A minibinder against the protease Prp from Erysipelothrix sp.

A phenylalanine on one helix of the target, the ribosomal processing cysteine protease Prp from Erysipelothrix sp., lay against both helices of the 89-residue starting binder. All structures and binding outcomes described here came from computation, and none was measured.

Target sequence: MISVIFNKQDDKFVSMTVTGHANFDDLGEDVVCAGVSSIIFGALNGFDELAKDNFDIVVTENLITVNVLESVCISDKLLSFVHLQLKTVEQQYSDNIGITIMEV

Starting binder: HRHRRFSKEDLRAFVEMAKSFLQNLLRAYHRHHHHHHHHHHHRHYFYANLFDPADGEYVPIRIRLSPPAARLARRLLRATEDFLEELDQ

Co-folded model of the target and the binder:
């Protein structure tokens, strides 16, 4: 199961944390794992290429954390797009991914 | 760079790349489902390279082109298109 936690502050996304099945293994027959991994790694690529000065990204074996260093409108919209994509996966595969928004 | 790295154009470019990825996956799926090849229940895959920030390298992935994957890709594509439309307002 994949767990995703978004933190919001003052009605803006300030972080995203992904735990669980973070490595690609589409041979495991898990279309959800492949889809979520594609979304997450695609987003990390965009963050790194377009926004490396605005995000702090930590990637370990079982944890991915993205922290917003400067909370501006466009940083919020970028994370809201990732949230929308992951929410779309959750709507179809609610047993395989859980998404939580927390106020901090 | 002389200003913020994020602009509305940068966000749009990122979202357009996500859209193109989904369109290419669906195009490959439809090619498979058009009886193009006479082989029986052949498994078909969509191949891509995704950037892994932990290693600083691109990681090859493959996605099995199955009805569940196509169904998910269509939903993601619709959501992506809706997001782009909102950005234009």
């Amino acid at each position: 199961m994949i767990s995703v936690i978004f933190n919001k502050q003052d009605d803006k996304f300030v972080s995203m944390t992904v735990t669980g099945h973070a490595n690609f293994d589409d041979l495991g027959e898990d279309v959800v794992c492949a889809g979520v991994s594609s979304i997450i790694f695609g987003a990390l690529n965009g963050f790194d290429e377009l926004a490396k000065d605005n995000f702090d990204i930590v990637v370990t074996e079982n944890l991915i954390t993205v922290n917003v260093l400067e909370s501006v409108c466009i940083s919020d919209k970028l994370l809201s797009f990732v949230h929308l994509q992951l929410k779309t996966v959750e709507q179809q595969y609610s047993d395989n991914i859980g998404i939580t928004i927390m106020e901090v | 760079h002389r200003h913020r790295r994020f602009s509305k154009e940068d966000l749009r470019a990122f979202v357009e790349m996500a859209k193109s990825f989904l369109q290419n996956l669906l195009r490959a799926y439809h090619r498979h489902h058009h009886h193009h090849h006479h082989h029986h229940h052949h498994r078909h895959y969509f191949y891509a390279n995704l950037f892994d920030p932990a290693d600083g390298e691109y990681v090859p992935i493959r996605i099995r082109l199955s009805p569940p994957a196509a169904r998910l890709a269509r939903r993601l594509l619709r959501a992506t298109e809706d997001f782009l439309e909102e950005l234009d307002q």

That phenylalanine was target Phe81. Beside the helical contact, a binder strand ran along target Phe41, Asn45 and Asp48. Each mutant was made from the running best, initially the starting binder, and compared with it.

1. F83L replaced a ring in the binder's second helix that rested on target Phe81 and Leu84. In silico, the substitution lowered affinity for the target. The mutant could not be placed with confidence; leucine may have been too small to cover this hydrophobic pair.

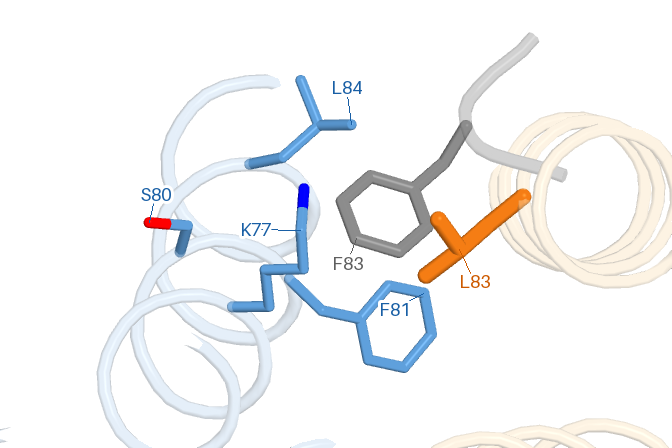
F83L beside target Lys77, Phe81 and Leu84, with the old side chain in gray, the new one in orange and target residues in blue. The close-ups each come from a single predicted structure, whose polar contacts are dashed; the text goes by what most predictions agree on, which may be fewer bonds.

2. L72Y changed a second-helix leucine that touched target Val89 and Tyr93. The predicted effect was weaker binding. No reliable binding mode emerged, perhaps because the longer, more polar tyrosine fitted poorly where leucine had sat.

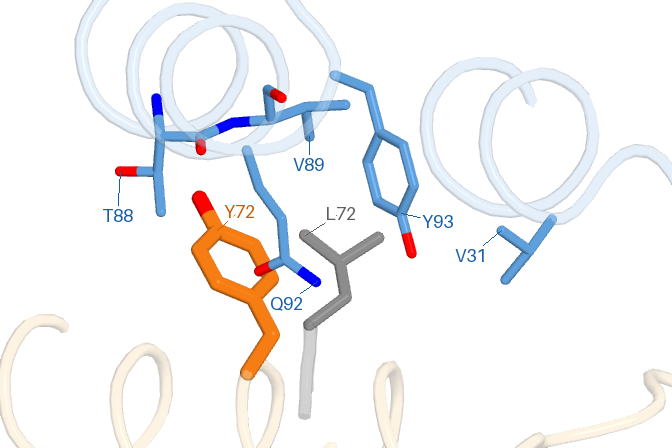
L72Y, laid onto the earlier design's pose, near target Val31, Val89 and Tyr93.

3. A79W put tryptophan where a second-helix alanine met target Leu84. The mutant's modelled grip on the target was looser than before. Its placement was uncertain, but a space suited to a methyl group probably could not take an indole ring.

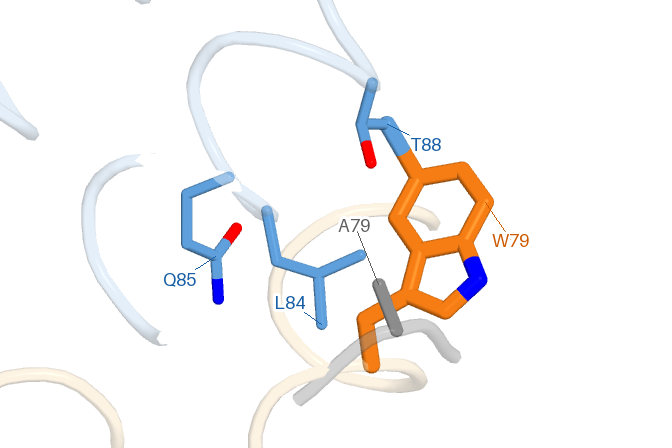
A79W beside target Leu84, Gln85 and Thr88.

4. The binder was changed by V15L, R62L and R71F. Val15 in its first helix touched target Phe81, Arg62 in its second strand had no consistent partner, and Arg71 in its second helix grazed target Gln92. What followed for predicted binding was impairment. The complex was poorly defined, and the loss could not be assigned to any one substitution.

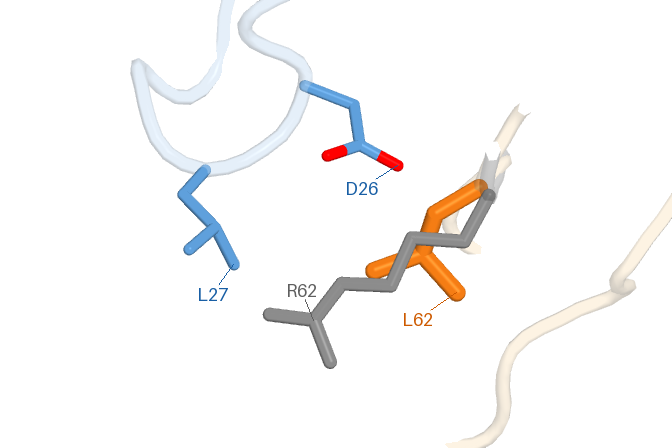
R62L, laid onto the earlier design's pose, near target Asp26 and Leu27.

5. R4F, V15L and P68G came together. Binder Arg4, in a loop, made no lasting contact, Val15 lay on target Phe81, and second-helix Pro68 brushed target Val31, Gln92 and Tyr93. With these in place, the binder was expected to bind worse, and it had no dependable position on the target. The recurrence of V15L suggested crowding at target Phe81, but that substitution was never tested alone.

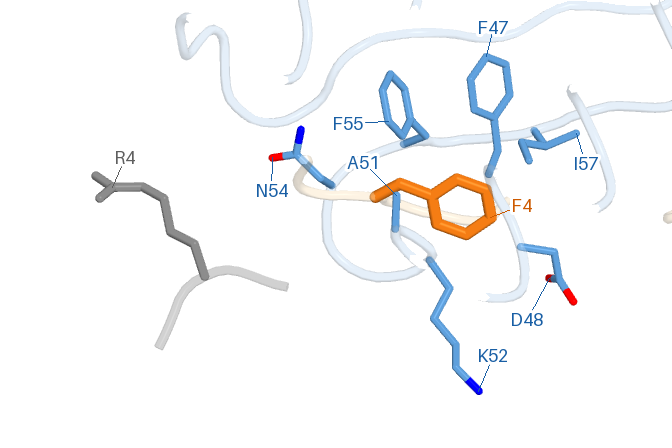
R4F, laid onto the earlier design's pose, near target Asp48, Ala51 and Lys52.

6. A69M lengthened a second-helix residue that only just reached target Val31. In the prediction, it made the binder bind better, and the mutant became the running best. Met69 settled against target Val31, and elsewhere binder Arg43 gained a salt bridge to target Glu29. The flexible, nonpolar methionine probably filled space that alanine had left empty.

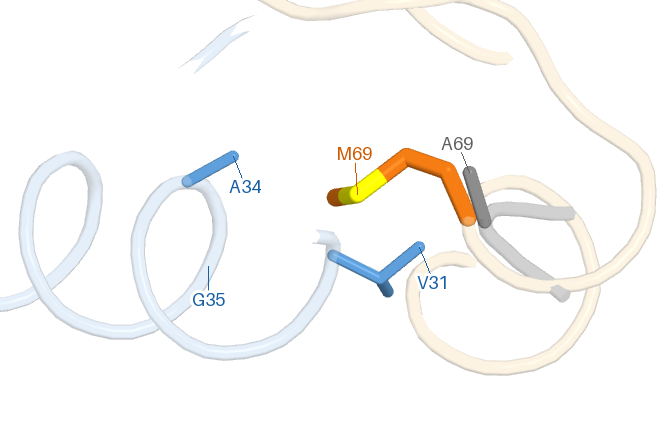
A69M beside target Val31, Ala34 and Gly35.

7. F6M, D10Y and R64N were combined. Binder Phe6, in a loop, sat among target Leu50, Ala51, Ile74 and Leu78, and first-helix Asp10 skimmed target Leu50. Second-strand Arg64 touched target Gly28 and formed a salt bridge with Glu29. In silico, affinity fell sharply, and no trustworthy complex was obtained. Removing the charge pair may have contributed, though the three effects could not be separated.

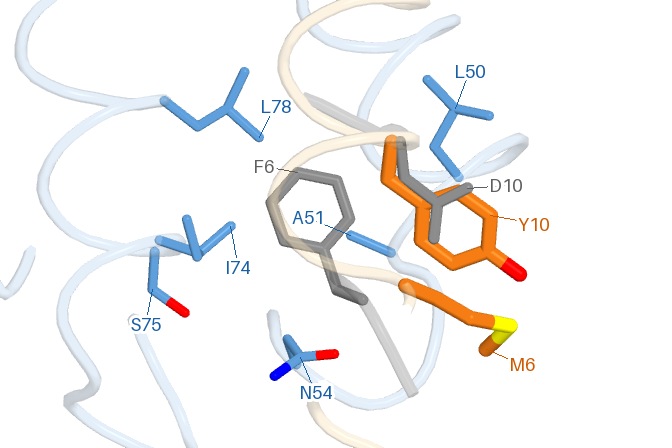
F6M and D10Y, laid onto the earlier design's pose, near target Leu50, Ala51, Ile74 and Leu78.

8. L50R replaced a leucine in the binder's first strand that lay against target Phe41. The computed effect was much stronger binding, and the mutant became the running best. Arg50 kept that contact and added a salt bridge to target Asp25. Arginine seemed to suit both needs, with a hydrocarbon stem for the ring and a positive tip for the carboxylate. Elsewhere, the first helix gained contacts with target Asn45, Phe47 and Leu50, while binder Phe51, Pro53 and Ala54 lost some packing.

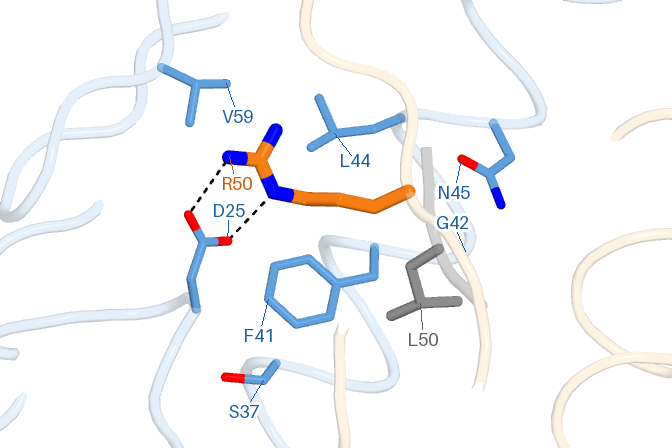
L50R beside target Asp25, Phe41 and Asn45.

9. F14I removed a first-helix ring lodged among target Ala43, Gly46, Phe47, Leu78 and Phe81. The mutant's predicted grip was looser than before. Ile14 touched target Gly46, Phe47, Leu50 and Leu78 but no longer reached Ala43 or Phe81, and binder Phe6 and Ala13 lost contact with target Leu50. The shorter, branched side chain apparently could not span the pocket.

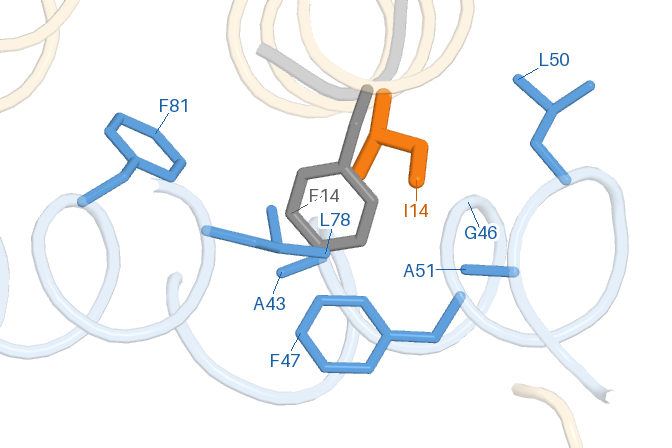
F14I among target Ala43, Gly46, Phe47, Leu78 and Phe81.

10. The binder was changed by S7T, at a loop serine that grazed target Ile74. What followed for modelled binding was no net effect. Threonine made the same glancing contact, so its extra methyl group probably found little to cover.

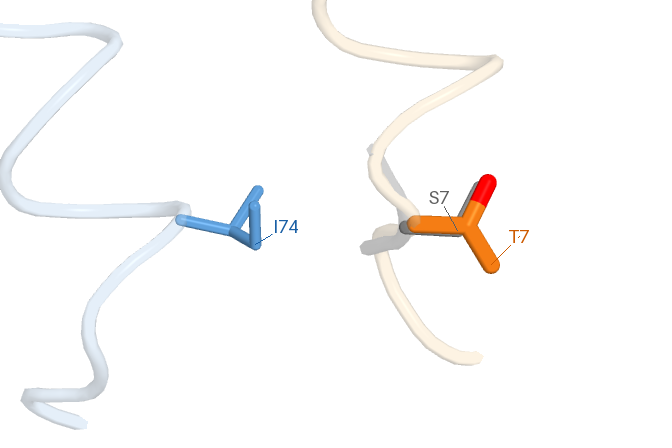
S7T beside target Ile74.

11. R75K exchanged a second-helix arginine that leaned on target Gln92. With lysine in place, the binder was expected to bind about as well, and the substitution was not kept. Lys75 leaned on the same glutamine, suggesting that either long, basic side chain could serve.

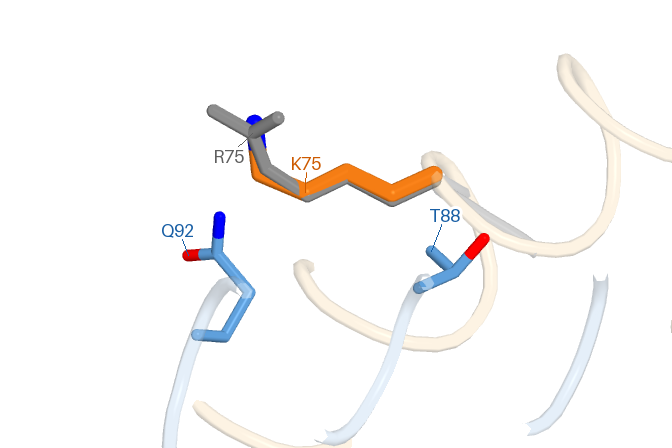
R75K beside target Thr88 and Gln92.

12. F14Y added a hydroxyl to the binder ring held by target Ala43, Gly46, Phe47, Leu78 and Phe81. As computed, it made the binder bind worse. Tyr14 kept all those partners except Phe47, while binder Met17 lost contact with target Asn45, Gly46 and Glu49. The hydroxyl was probably costly to bury in a close, nonpolar pocket.

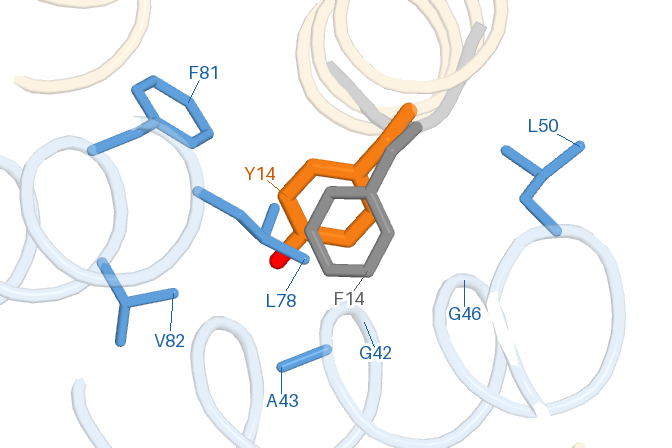
F14Y among target Ala43, Gly46, Leu78 and Phe81.

13. P53D replaced a proline, in the loop between the binder's strands, that rested on target Ile57 and Val59. In silico, the substitution greatly lowered affinity. Asp53 only skimmed target Ile57, Val58 and Val59, and packing was also lost between binder Phe51 and target Leu44 and between binder Tyr58 and target Asp48. A charge likely suited this hydrophobic strand poorly, and the loop may have needed proline's rigidity.

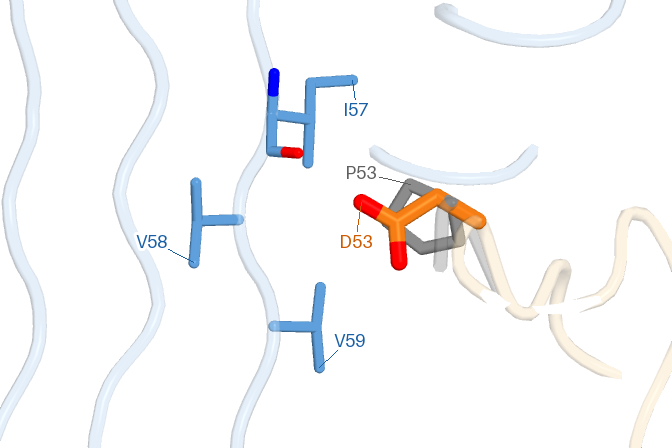
P53D beside target Ile57, Val58 and Val59.

14. F6L, F21Q and I61Y were made together. Binder Phe6 touched target Leu50, Ala51, Asn54, Ile74 and Leu78, first-helix Phe21 met target Ser38, and second-strand Ile61 met target Phe41. The predicted effect was stronger binding, and all three passed into the running best. Leu6 traded target Leu50 for Ser75, Gln21 lightly brushed target Ser38 and Gly42, and Tyr61 stayed on target Phe41. Binder Phe14 also reached target Val82, and binder Pro53 reached target Val58. Aromatic packing by Tyr61 or closer overall seating might have helped, but no mutant isolated the cause.

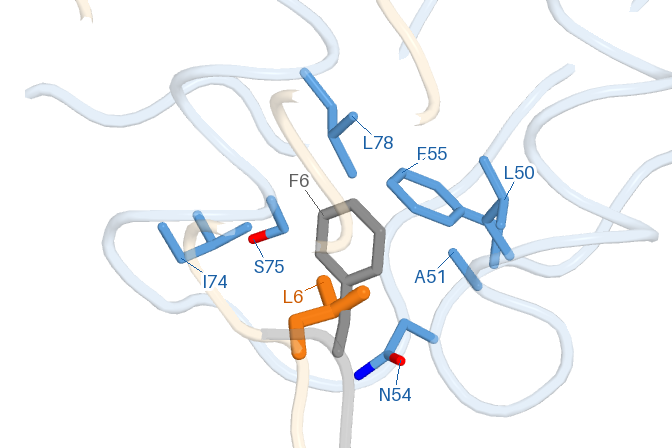
F6L among target Ala51, Asn54, Ile74, Ser75 and Leu78.

15. M17A trimmed a first-helix methionine lying across target Asn45, Gly46 and Leu50. The mutant's modelled grip was about as tight as before, and the running best retained methionine. Ala17 had no persistent contact with the target, which suggested that the methionine's packing had added little on balance.

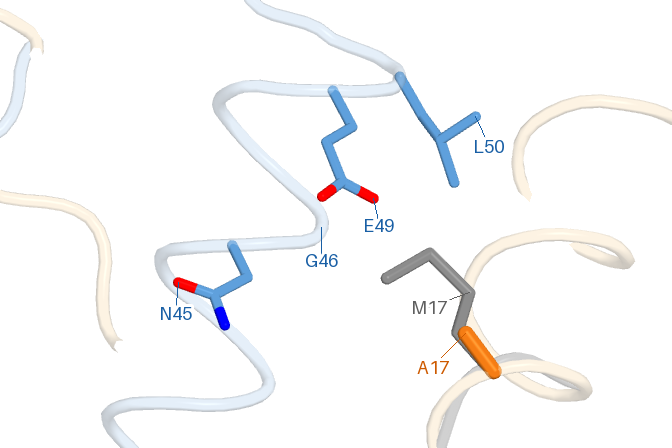
M17A beside target Asn45, Gly46, Glu49 and Leu50.

16. The binder was changed by M69F, where methionine now covered target Val31, Ala34 and Gly35. No appreciable change in predicted binding followed, and methionine stayed. Phe69 touched target Ala34 and Gly35, while binder Leu72 took up the contact with Val31, possibly compensating.

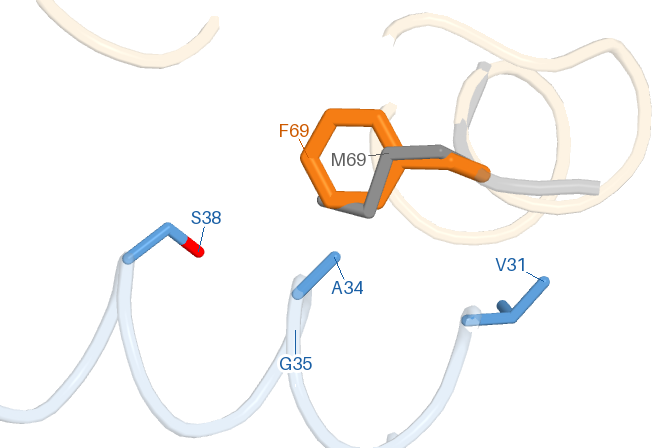
M69F beside target Val31, Ala34, Gly35 and Ser38.

17. F51Y altered a first-strand residue whose ring touched target Leu44, Asp48 and Ile57 and whose backbone hydrogen-bonded to target Asn45. With tyrosine in place, the binder was expected to bind much the same, and the substitution was not carried forward. Tyr51 preserved all these contacts, so its hydroxyl presumably had room but nothing to add.

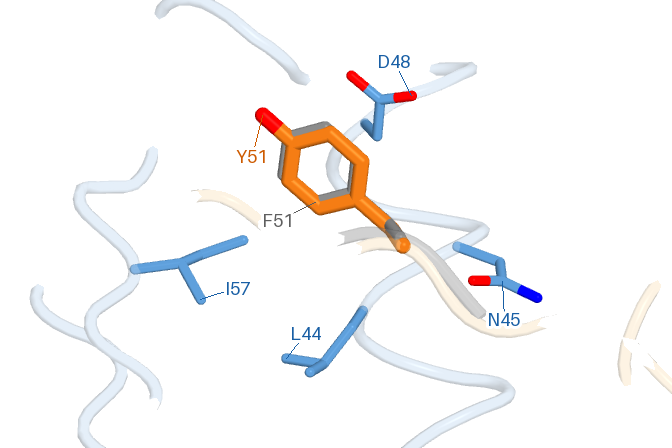
F51Y beside target Leu44, Asn45, Asp48 and Ile57.

The best design overall was mutant 14, which carried F6L, F21Q, L50R, I61Y and A69M. It was predicted to bind far better than the starting binder, with a confidently modelled interface.

Final binder: HRHRRLSKEDLRAFVEMAKSQLQNLLRAYHRHHHHHHHHHHHRHYFYANRFDPADGEYVPYRIRLSPPMARLARRLLRATEDFLEELDQ

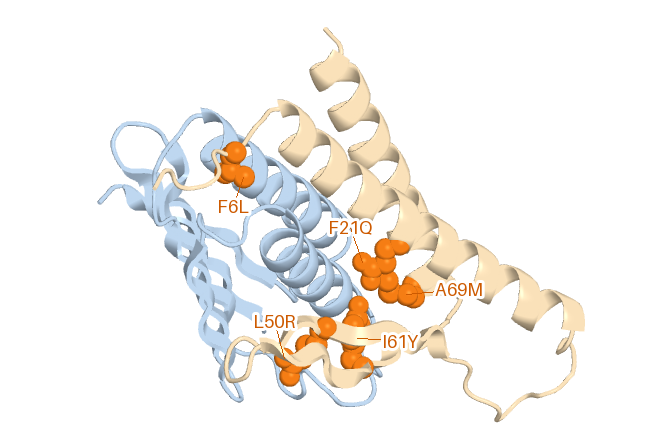
The final complex, with the target in pale blue, the binder in pale orange and the side chains that differ from the start as orange spheres.

Against this target, the predictions favored a closely fitted hydrophobic core around target Leu78, Phe81 and Leu84. Binder position 14 did best with phenylalanine, and Phe83, the small Ala79 and Leu72 each outperformed the one alternative tried. Binder Leu6, Leu11, Val15 and Leu76 added further nonpolar packing. At binder position 69, a larger hydrophobic side chain was preferred to alanine, with methionine and phenylalanine about equal.

Along the binder's strands, the predictions favored arginine at position 50, reaching across target Phe41 to Asp25, and proline at 53 against target Ile57 and Val59. Phenylalanine or tyrosine served at 51, and binder Arg43 and Arg64 paired with target Glu29. Binder Leu6, Gln21 and Tyr61 were supported only as a set, while positions 7, 17 and 75 tolerated the substitutions tried. The changes to avoid in the binder, as modelled, were an aliphatic replacement for the ring at 14 or 83, tyrosine at 14 or 72, tryptophan's bulk at 79 and, especially, aspartate at 53.